Tuning a nanobody against a peptidoglycan-binding protein

The target is a peptidoglycan-binding protein, or possibly one domain of it. The site is a mostly helical surface where aromatic side chains sit among alanines, threonines and lysine, with a short loop alongside. All structures and outcomes here are model predictions, untested by experiment.

Target sequence: MAGTAVLLGGALATAPAALAAPAADTCRGVSTVGLYCGYDPGTKWAEQGSKGAHVKEIQALINETTVYRKASGKRLSVDGDFGPATKAAVTWFQWYYIGESASDGIVGPQTWKELRYGKR

Starting nanobody: QVQLQESGGGLVQSGGSLRLSCAASRNISKMVLSGWYRQAPGNQRELVASIRPFEPPEYVDSVKGRFTISRDIAENTVYLQMNSLNPEDTAVYYCKGAGFIGSTEYDYWGKGTQVTVSS

In silico complex, binder last:
């Protein structure tokens, strides 16, 4: 009697390692979203104290689609918690990619536009 | 051509002060790291102070409390305020910047400015 689970052709997905080490996020262009890292396709306002998937998206975008890691020697934890480290990285991103006057550490429409559609 | 220009060096008596400036030309993309190095005769070039945008500066122990690095982001200029100078601070001081063109990192160095502290 053949084992039915084997005959279903089911993929035995090995669970990804649960280490705290950051798995590199996969970010790519999506025509209706722009650059997208898989956490949140929206553009919800974010600032220090914000929590959620949109914060994970911001953190991943900075890590994987900018020179932030090379420039700072740091990687943001993609934890969905907009803390002081995330604010500093957003402020740096705004300064570097947008301009000094935009460097308030708050992710509003202008910063989302650059995160999603900025050339880099 | 080299696009960092130091100024402010010179001769000063022990206990005196100098302020070094380092201006980057408009052709250099924004620097993500700026710093000052120095080289005394017979020694290797050593870090004095460095600064990243929106982060606290870092100093070598021998200058802490006497030297202050600061940055004018709008003018793309970095400064080194040197107080309580002593003869051991005599050296050529070099400005360094690091930045990117695309994803490629580049270091930029100034030509150096002489600081001489007389006893």
């Amino acid at each position: 009697m053949a084992g039915t689970a084997v005959l279903l052709g089911g993929a035995l997905a090995t669970a990804p390692a649960a280490l705290a080490a950051p798995a590199a996020d996969t970010c790519r262009g999506v025509s209706t979203v722009g650059l997208y890292c898989g956490y949140d396709p929206g553009t919800k306002w974010a600032e220090q104290g914000s929590k959620g998937a949109h914060v994970k998206e911001i953190q991943a975008l900075i890590n994987e689609t900018t020179v932030y890691r090379k420039a700072s020697g740091k990687r943001l934890s993609v934890d969905g918690d907009f803390g002081p480290a995330t604010k500093a990285a957003v402020t740096w991103f705004q300064w570097y990619y947008i301009g000094e006057s935009a460097s308030d550490g708050i992710v509003g429409p202008q910063t989302w536009k650059e995160l999603r559609y900025g050339k880099r | 051509q080299v696009q960092l220009q130091e100024s402010g060096g010179g001769l000063v008596q022990s206990g005196g002060s100098l302020r070094l400036s380092c201006a980057a030309s408009r052709n250099i993309s924004k620097m993500v790291l700026s710093g000052w190095y120095r080289q005394a005769p017979g020694n290797q070039r050593e870090l004095v102070a460095s600064i990243r945008p929106f982060e606290p500066p870092e100093y070598v122990d021998s200058v802490k409390g006497r030297f202050t690095i600061s940055r004018d982001i709008a003018e793309n200029t970095v400064y080194l305020q040197m107080n309580s100078l002593n003869p051991e601070d005599t050296a050529v001081y070099y400005c360094k910047g690091a930045g990117f063109i695309g994803s490629t990192e580049y270091d930029y160095w100034g030509k150096g400015t002489q600081v001489t502290v007389s006893s």

Residues are numbered sequentially along each chain, not by an antibody scheme. Each round mutates the nanobody and compares it with the parent sequence, the best design so far.

What happens with F100G and G102Y in CDR3? Phe100 rests against the target's Val67, Lys70 and Ala71, while Gly102 grazes Val67. The pair is predicted to impair binding and is dropped. The model cannot place the variant reliably. Losing the ring probably uncovers a nonpolar patch, though the new tyrosine may share the blame.

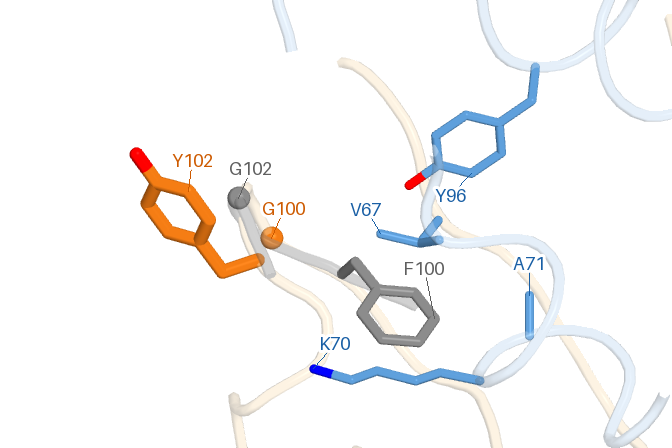
F100G and G102Y overlaid on the parent's pose near target Val67, Lys70, Ala71 and Tyr96, with old side chains gray, new ones orange and target residues blue. Here and below, any dashes link polar atoms that lie close in one sampled model; some don't hold up in repeat predictions, and the text doesn't count them.

How does P53G fare in CDR2, where Pro53 lies against the target's Trp95? It is inferior by the score, so proline stays. No dependable binding mode emerges. Glycine plausibly gives up both a nonpolar contact and the stiffness that shapes the loop.

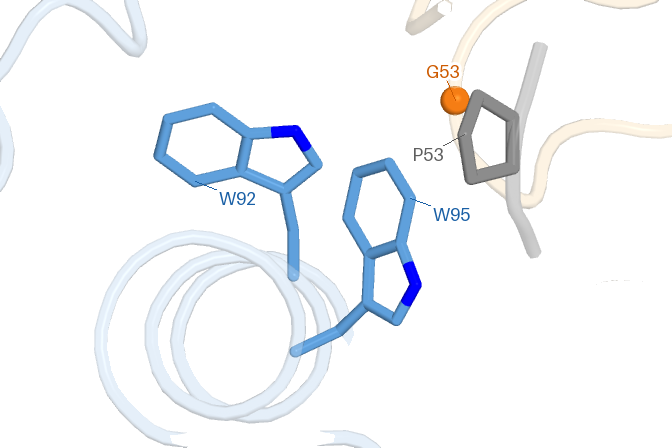
P53G overlaid on the parent's pose, beside target Trp92 and Trp95.

What about the next two positions, with F54P and E55Y? Phe54 touches the target's Thr91, Trp92 and Trp95, and Glu55 forms a salt bridge with its Lys74. Together the mutations are predicted to improve binding, and both enter the parent sequence. Pro54 keeps the same three partners, while Tyr55 contacts Ala88 and hydrogen bonds to its backbone. These may outweigh the lost salt bridge, along with the contacts that the nanobody's Lys30 loses with Trp95 and its Arg52 with Ser72. Neither mutation can be credited alone.

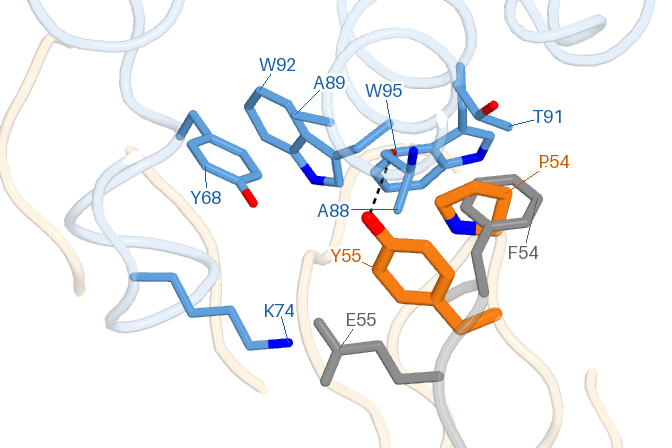
F54P and E55Y with target Tyr68, Lys74, Ala88, Thr91, Trp92 and Trp95.

Where do Y55D and F100Y lead? Tyr55 holds the target's Ala88, and Phe100 covers its Val67, Lys70 and Ala71. The combination is predicted to destabilize the complex severely and is discarded. Its placement is uncertain. Aspartate may be too short to replace tyrosine, or the added hydroxyl at 100 may fit poorly.

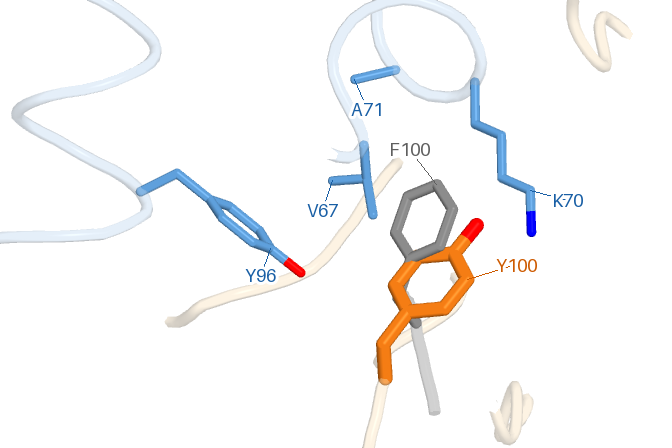
F100Y with target Val67, Lys70, Ala71 and Tyr96.

What do A98S and S103W do in CDR3? Ala98 has no lasting contact with the target, and Ser103 makes a backbone hydrogen bond to the target's Lys70. This variant is far more likely to bind, by the model, and becomes the parent sequence. Trp103 keeps that bond and spreads over the target's Thr65, Thr66 and Val67, while the nanobody's Tyr55 gains contact with Trp92. Covering the loop with a broad ring is the likeliest explanation, although Ser98, still without a steady partner, could help indirectly.

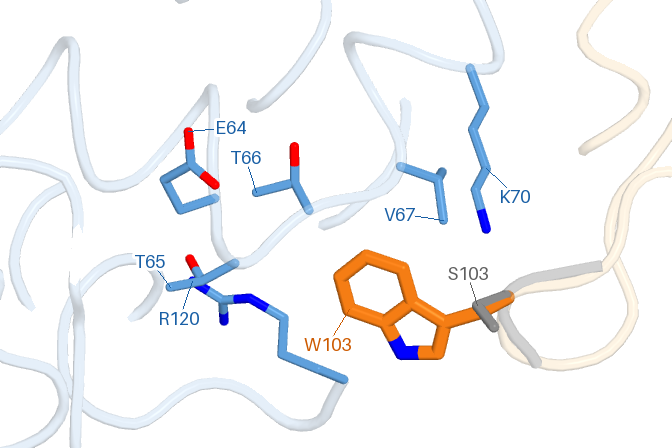
S103W with target Glu64, Thr65, Thr66, Val67, Lys70 and Arg120.

How does G99R turn out, given that Gly99 makes no consistent target contact? The mutation is predicted to be harmful, and glycine is retained. Arginine finds no steady partner either, and the nanobody's Lys30 comes away from the target's Tyr96. Glycine may allow a CDR3 shape that a long side chain disturbs.

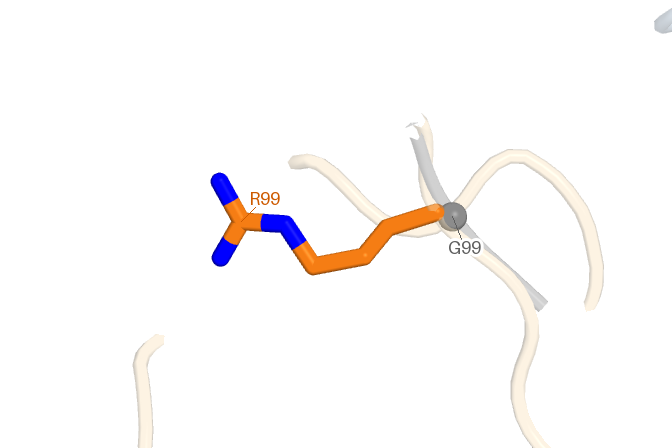
G99R, with no target residue near enough to draw.

What does Y55R do on its own? Tyr55 now touches the target's Ala88 and Trp92 and bonds to the Ala88 backbone. By the score the variant is far inferior, so the parent sequence stands. The model settles on no clear arrangement. A flexible, charged side chain seems a poor substitute for a ring on this largely nonpolar surface.

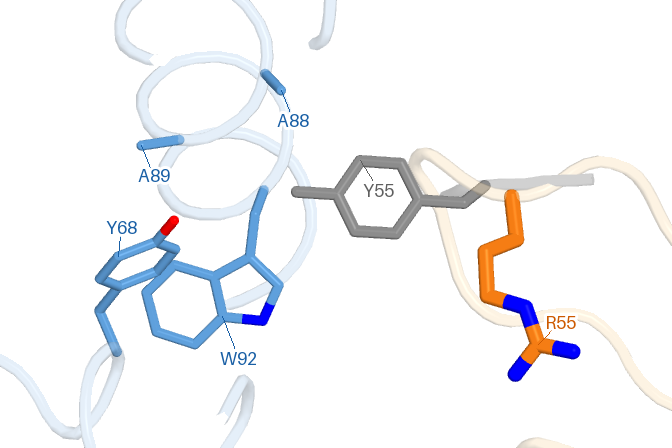
Y55R with target Tyr68, Ala88, Ala89 and Trp92.

And S34T together with Y55E? Ser34, in CDR1, has no regular target partner, whereas Tyr55 engages the target's Ala88 and Trp92. Binding is predicted to be greatly impaired, and neither mutation is kept. Thr34 still has no partner, and Glu55 only brushes Lys74 and Ala88, without its original salt bridge. The nanobody's Lys30 also loses Tyr96, and its Pro54 loses Trp95. Removing the tyrosine is the more obvious suspect, but the two changes are not separated.

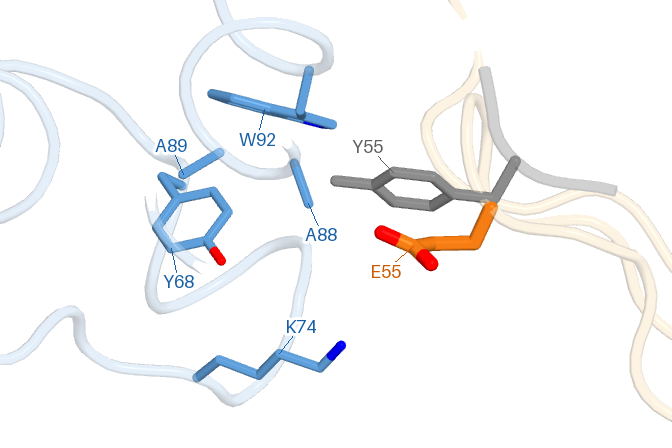
Y55E with target Tyr68, Lys74, Ala88, Ala89 and Trp92.

What follows from P54R, which replaces the proline nestled against the target's Thr91, Trp92 and Trp95? The model finds this variant much less likely to bind, and it is set aside. It cannot be positioned with confidence. Phenylalanine and proline both occupy this spot in modelled complexes, suggesting that it prefers a nonpolar ring to a charge.

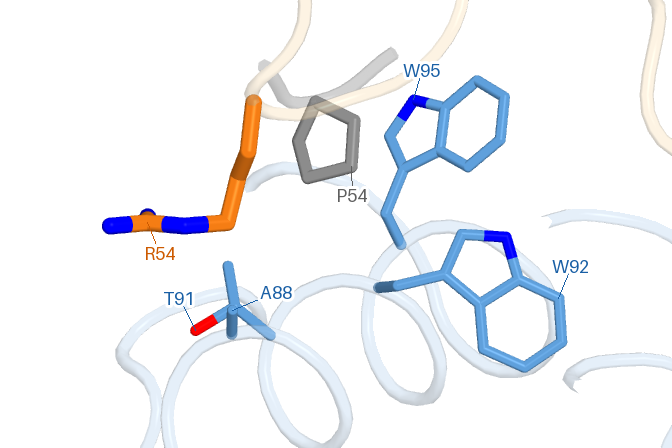
P54R with target Ala88, Thr91, Trp92 and Trp95.

What is the effect of F100W, a larger ring where Phe100 meets the target's Val67, Lys70 and Ala71? Strong destabilization of the complex is predicted, so phenylalanine remains. No trustworthy structure results. Since this mutation stands alone, it suggests that aromatic character is not enough and that the space suits phenylalanine's size and shape.

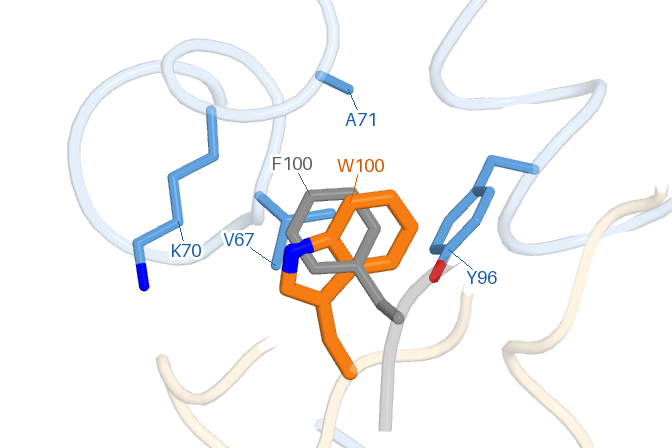
F100W with target Val67, Lys70, Ala71 and Tyr96.

How does CDR2 respond to R52M? Arg52 hydrogen bonds to the backbone of the target's Ala71. The mutation is predicted to be very harmful and is not carried forward. Met52 touches Ala71, Ser72 and Trp92, but the nanobody shifts. Its Tyr55 trades the Ala88 hydrogen bond for one to Tyr68 and meets Lys74, its Pro54 leaves Trp95 and picks up Ala88, and its Lys30 loses Tyr96. Arginine's hydrogen bond, which methionine's side chain cannot make, probably helps set the orientation.

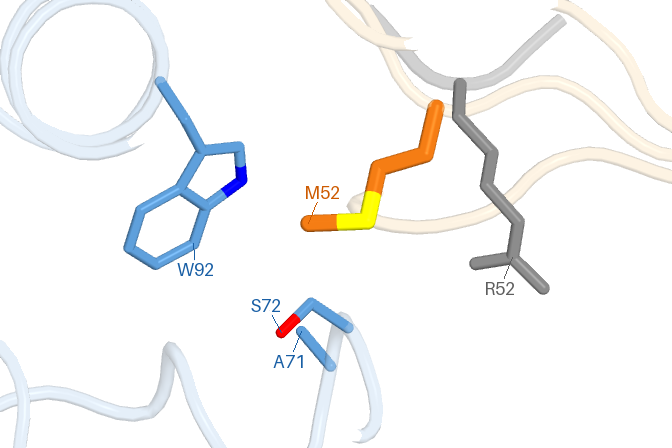
R52M with target Ala71, Ser72 and Trp92.

What comes of M31Y with Y55G? Met31, in CDR1, skims the target's Trp95, and Tyr55 lies against its Ala88 and Trp92. The result is much inferior by the score, leaving the parent sequence unchanged. The model is unsure where this variant sits. Stripping the side chain from position 55 could account for that, so little can be concluded about Tyr31.

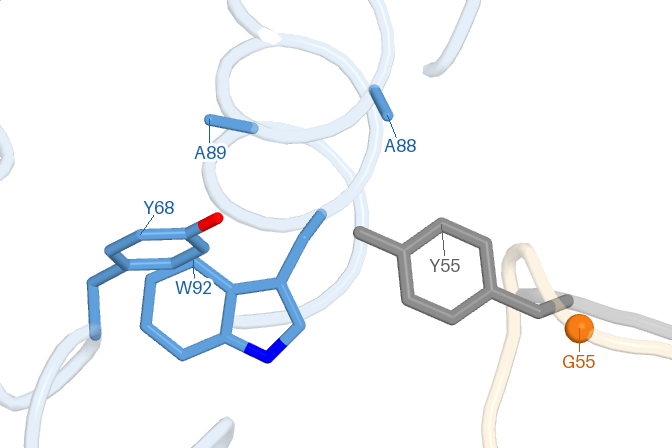
Y55G with target Tyr68, Ala88, Ala89 and Trp92.

How do F100Y and G102S work together? Phe100 contacts the target's Val67, Lys70 and Ala71, and Gly102 just reaches Val67. They are predicted to impair binding heavily, and both are rejected. No convincing complex appears. Tyr100 has now featured in two large predicted losses, hinting that its hydroxyl is unwelcome, although each time another mutation accompanies it.

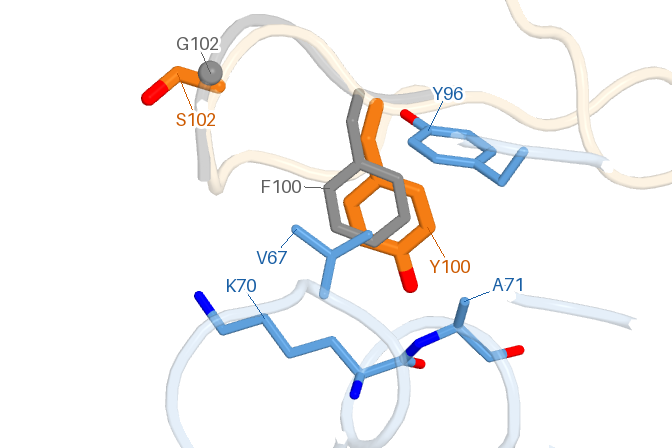
F100Y and G102S with target Val67, Lys70, Ala71 and Tyr96.

What if P54K is paired with F100M? Pro54 sits on the target's Thr91, Trp92 and Trp95, and Phe100 on its Val67, Lys70 and Ala71. Binding becomes far less likely, by the model, so the parent sequence is kept. The geometry is unresolved. Lysine brings a charge, as arginine did at 54, and methionine lacks phenylalanine's flat, rigid face. Either could be responsible.

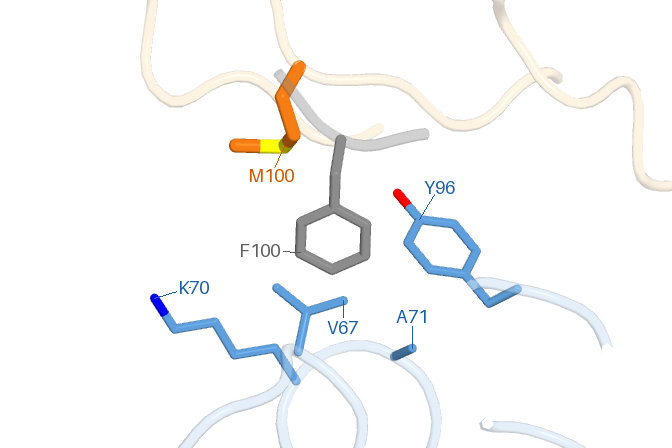
F100M overlaid on the parent's pose, near target Val67, Lys70, Ala71 and Tyr96.

What does M31W do alone, where Met31 makes only glancing contact with the target's Trp95? It is predicted to be helpful and joins the parent sequence. Trp31 touches Trp95 just as lightly, and the nanobody's Val32 loses a contact with that residue. The contacts do not explain the gain.

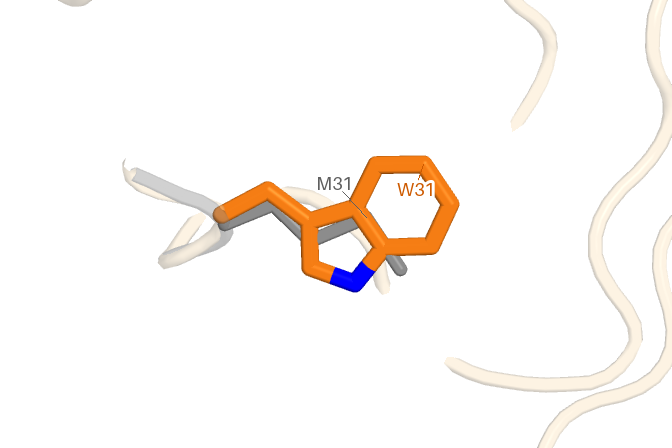
M31W, with no target residue near enough to draw.

How do V32I and Y55N compare with this parent sequence? Val32 rests on the target's Ala71 and Tyr96, while Tyr55 has its contacts with Ala88 and Trp92. The pair is predicted to destabilize the complex and is not adopted. Ile32 keeps both of valine's partners, but Asn55 holds no steady contact. That points toward the missing tyrosine without clearing isoleucine.

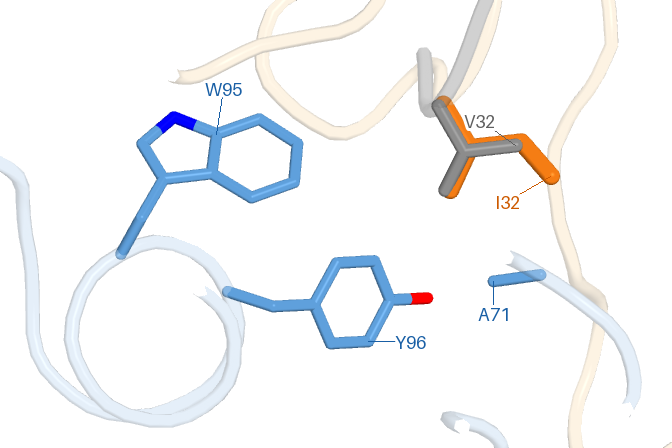
V32I with target Ala71, Trp95 and Tyr96.

The best design overall carries M31W, F54P, E55Y, A98S and S103W. It is far superior to the start by the score, and its interface is predicted with confidence.

Final nanobody: QVQLQESGGGLVQSGGSLRLSCAASRNISKWVLSGWYRQAPGNQRELVASIRPPYPPEYVDSVKGRFTISRDIAENTVYLQMNSLNPEDTAVYYCKGSGFIGWTEYDYWGKGTQVTVSS

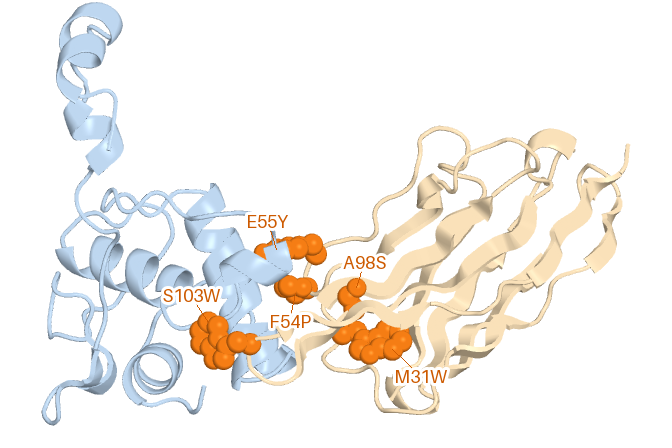
The whole final complex, with the target pale blue, the nanobody pale orange and side chains that differ from the start as orange spheres.

For this target, the predictions favor rings laid over exposed nonpolar surface, supported by hydrogen bonds involving the backbone. In CDR2, that means Pro53 against the target's Trp95, a nonpolar ring such as Pro54 against Thr91, Trp92 and Trp95, and Tyr55 both touching Trp92 and bonding to Ala88. Arg52 supplies a hydrogen bond to the target's Ala71 backbone.

In CDR3, they favor Phe100 over the target's Val67, Lys70 and Ala71, and a broad Trp103 across its Thr65 to Val67 loop, with the backbone bond to Lys70 preserved. In CDR1, Lys30 bonds to the target's Tyr96 backbone, and nonpolar Val32 meets Ala71 and Tyr96. Trp31 is preferred to methionine for unclear reasons.

The predictions argue against methionine at 52, glycine at 53, positive charge at 54 and arginine at 99. Every variant that gives up Tyr55 or Phe100 is also predicted to bind less well, though most of those carry a second mutation.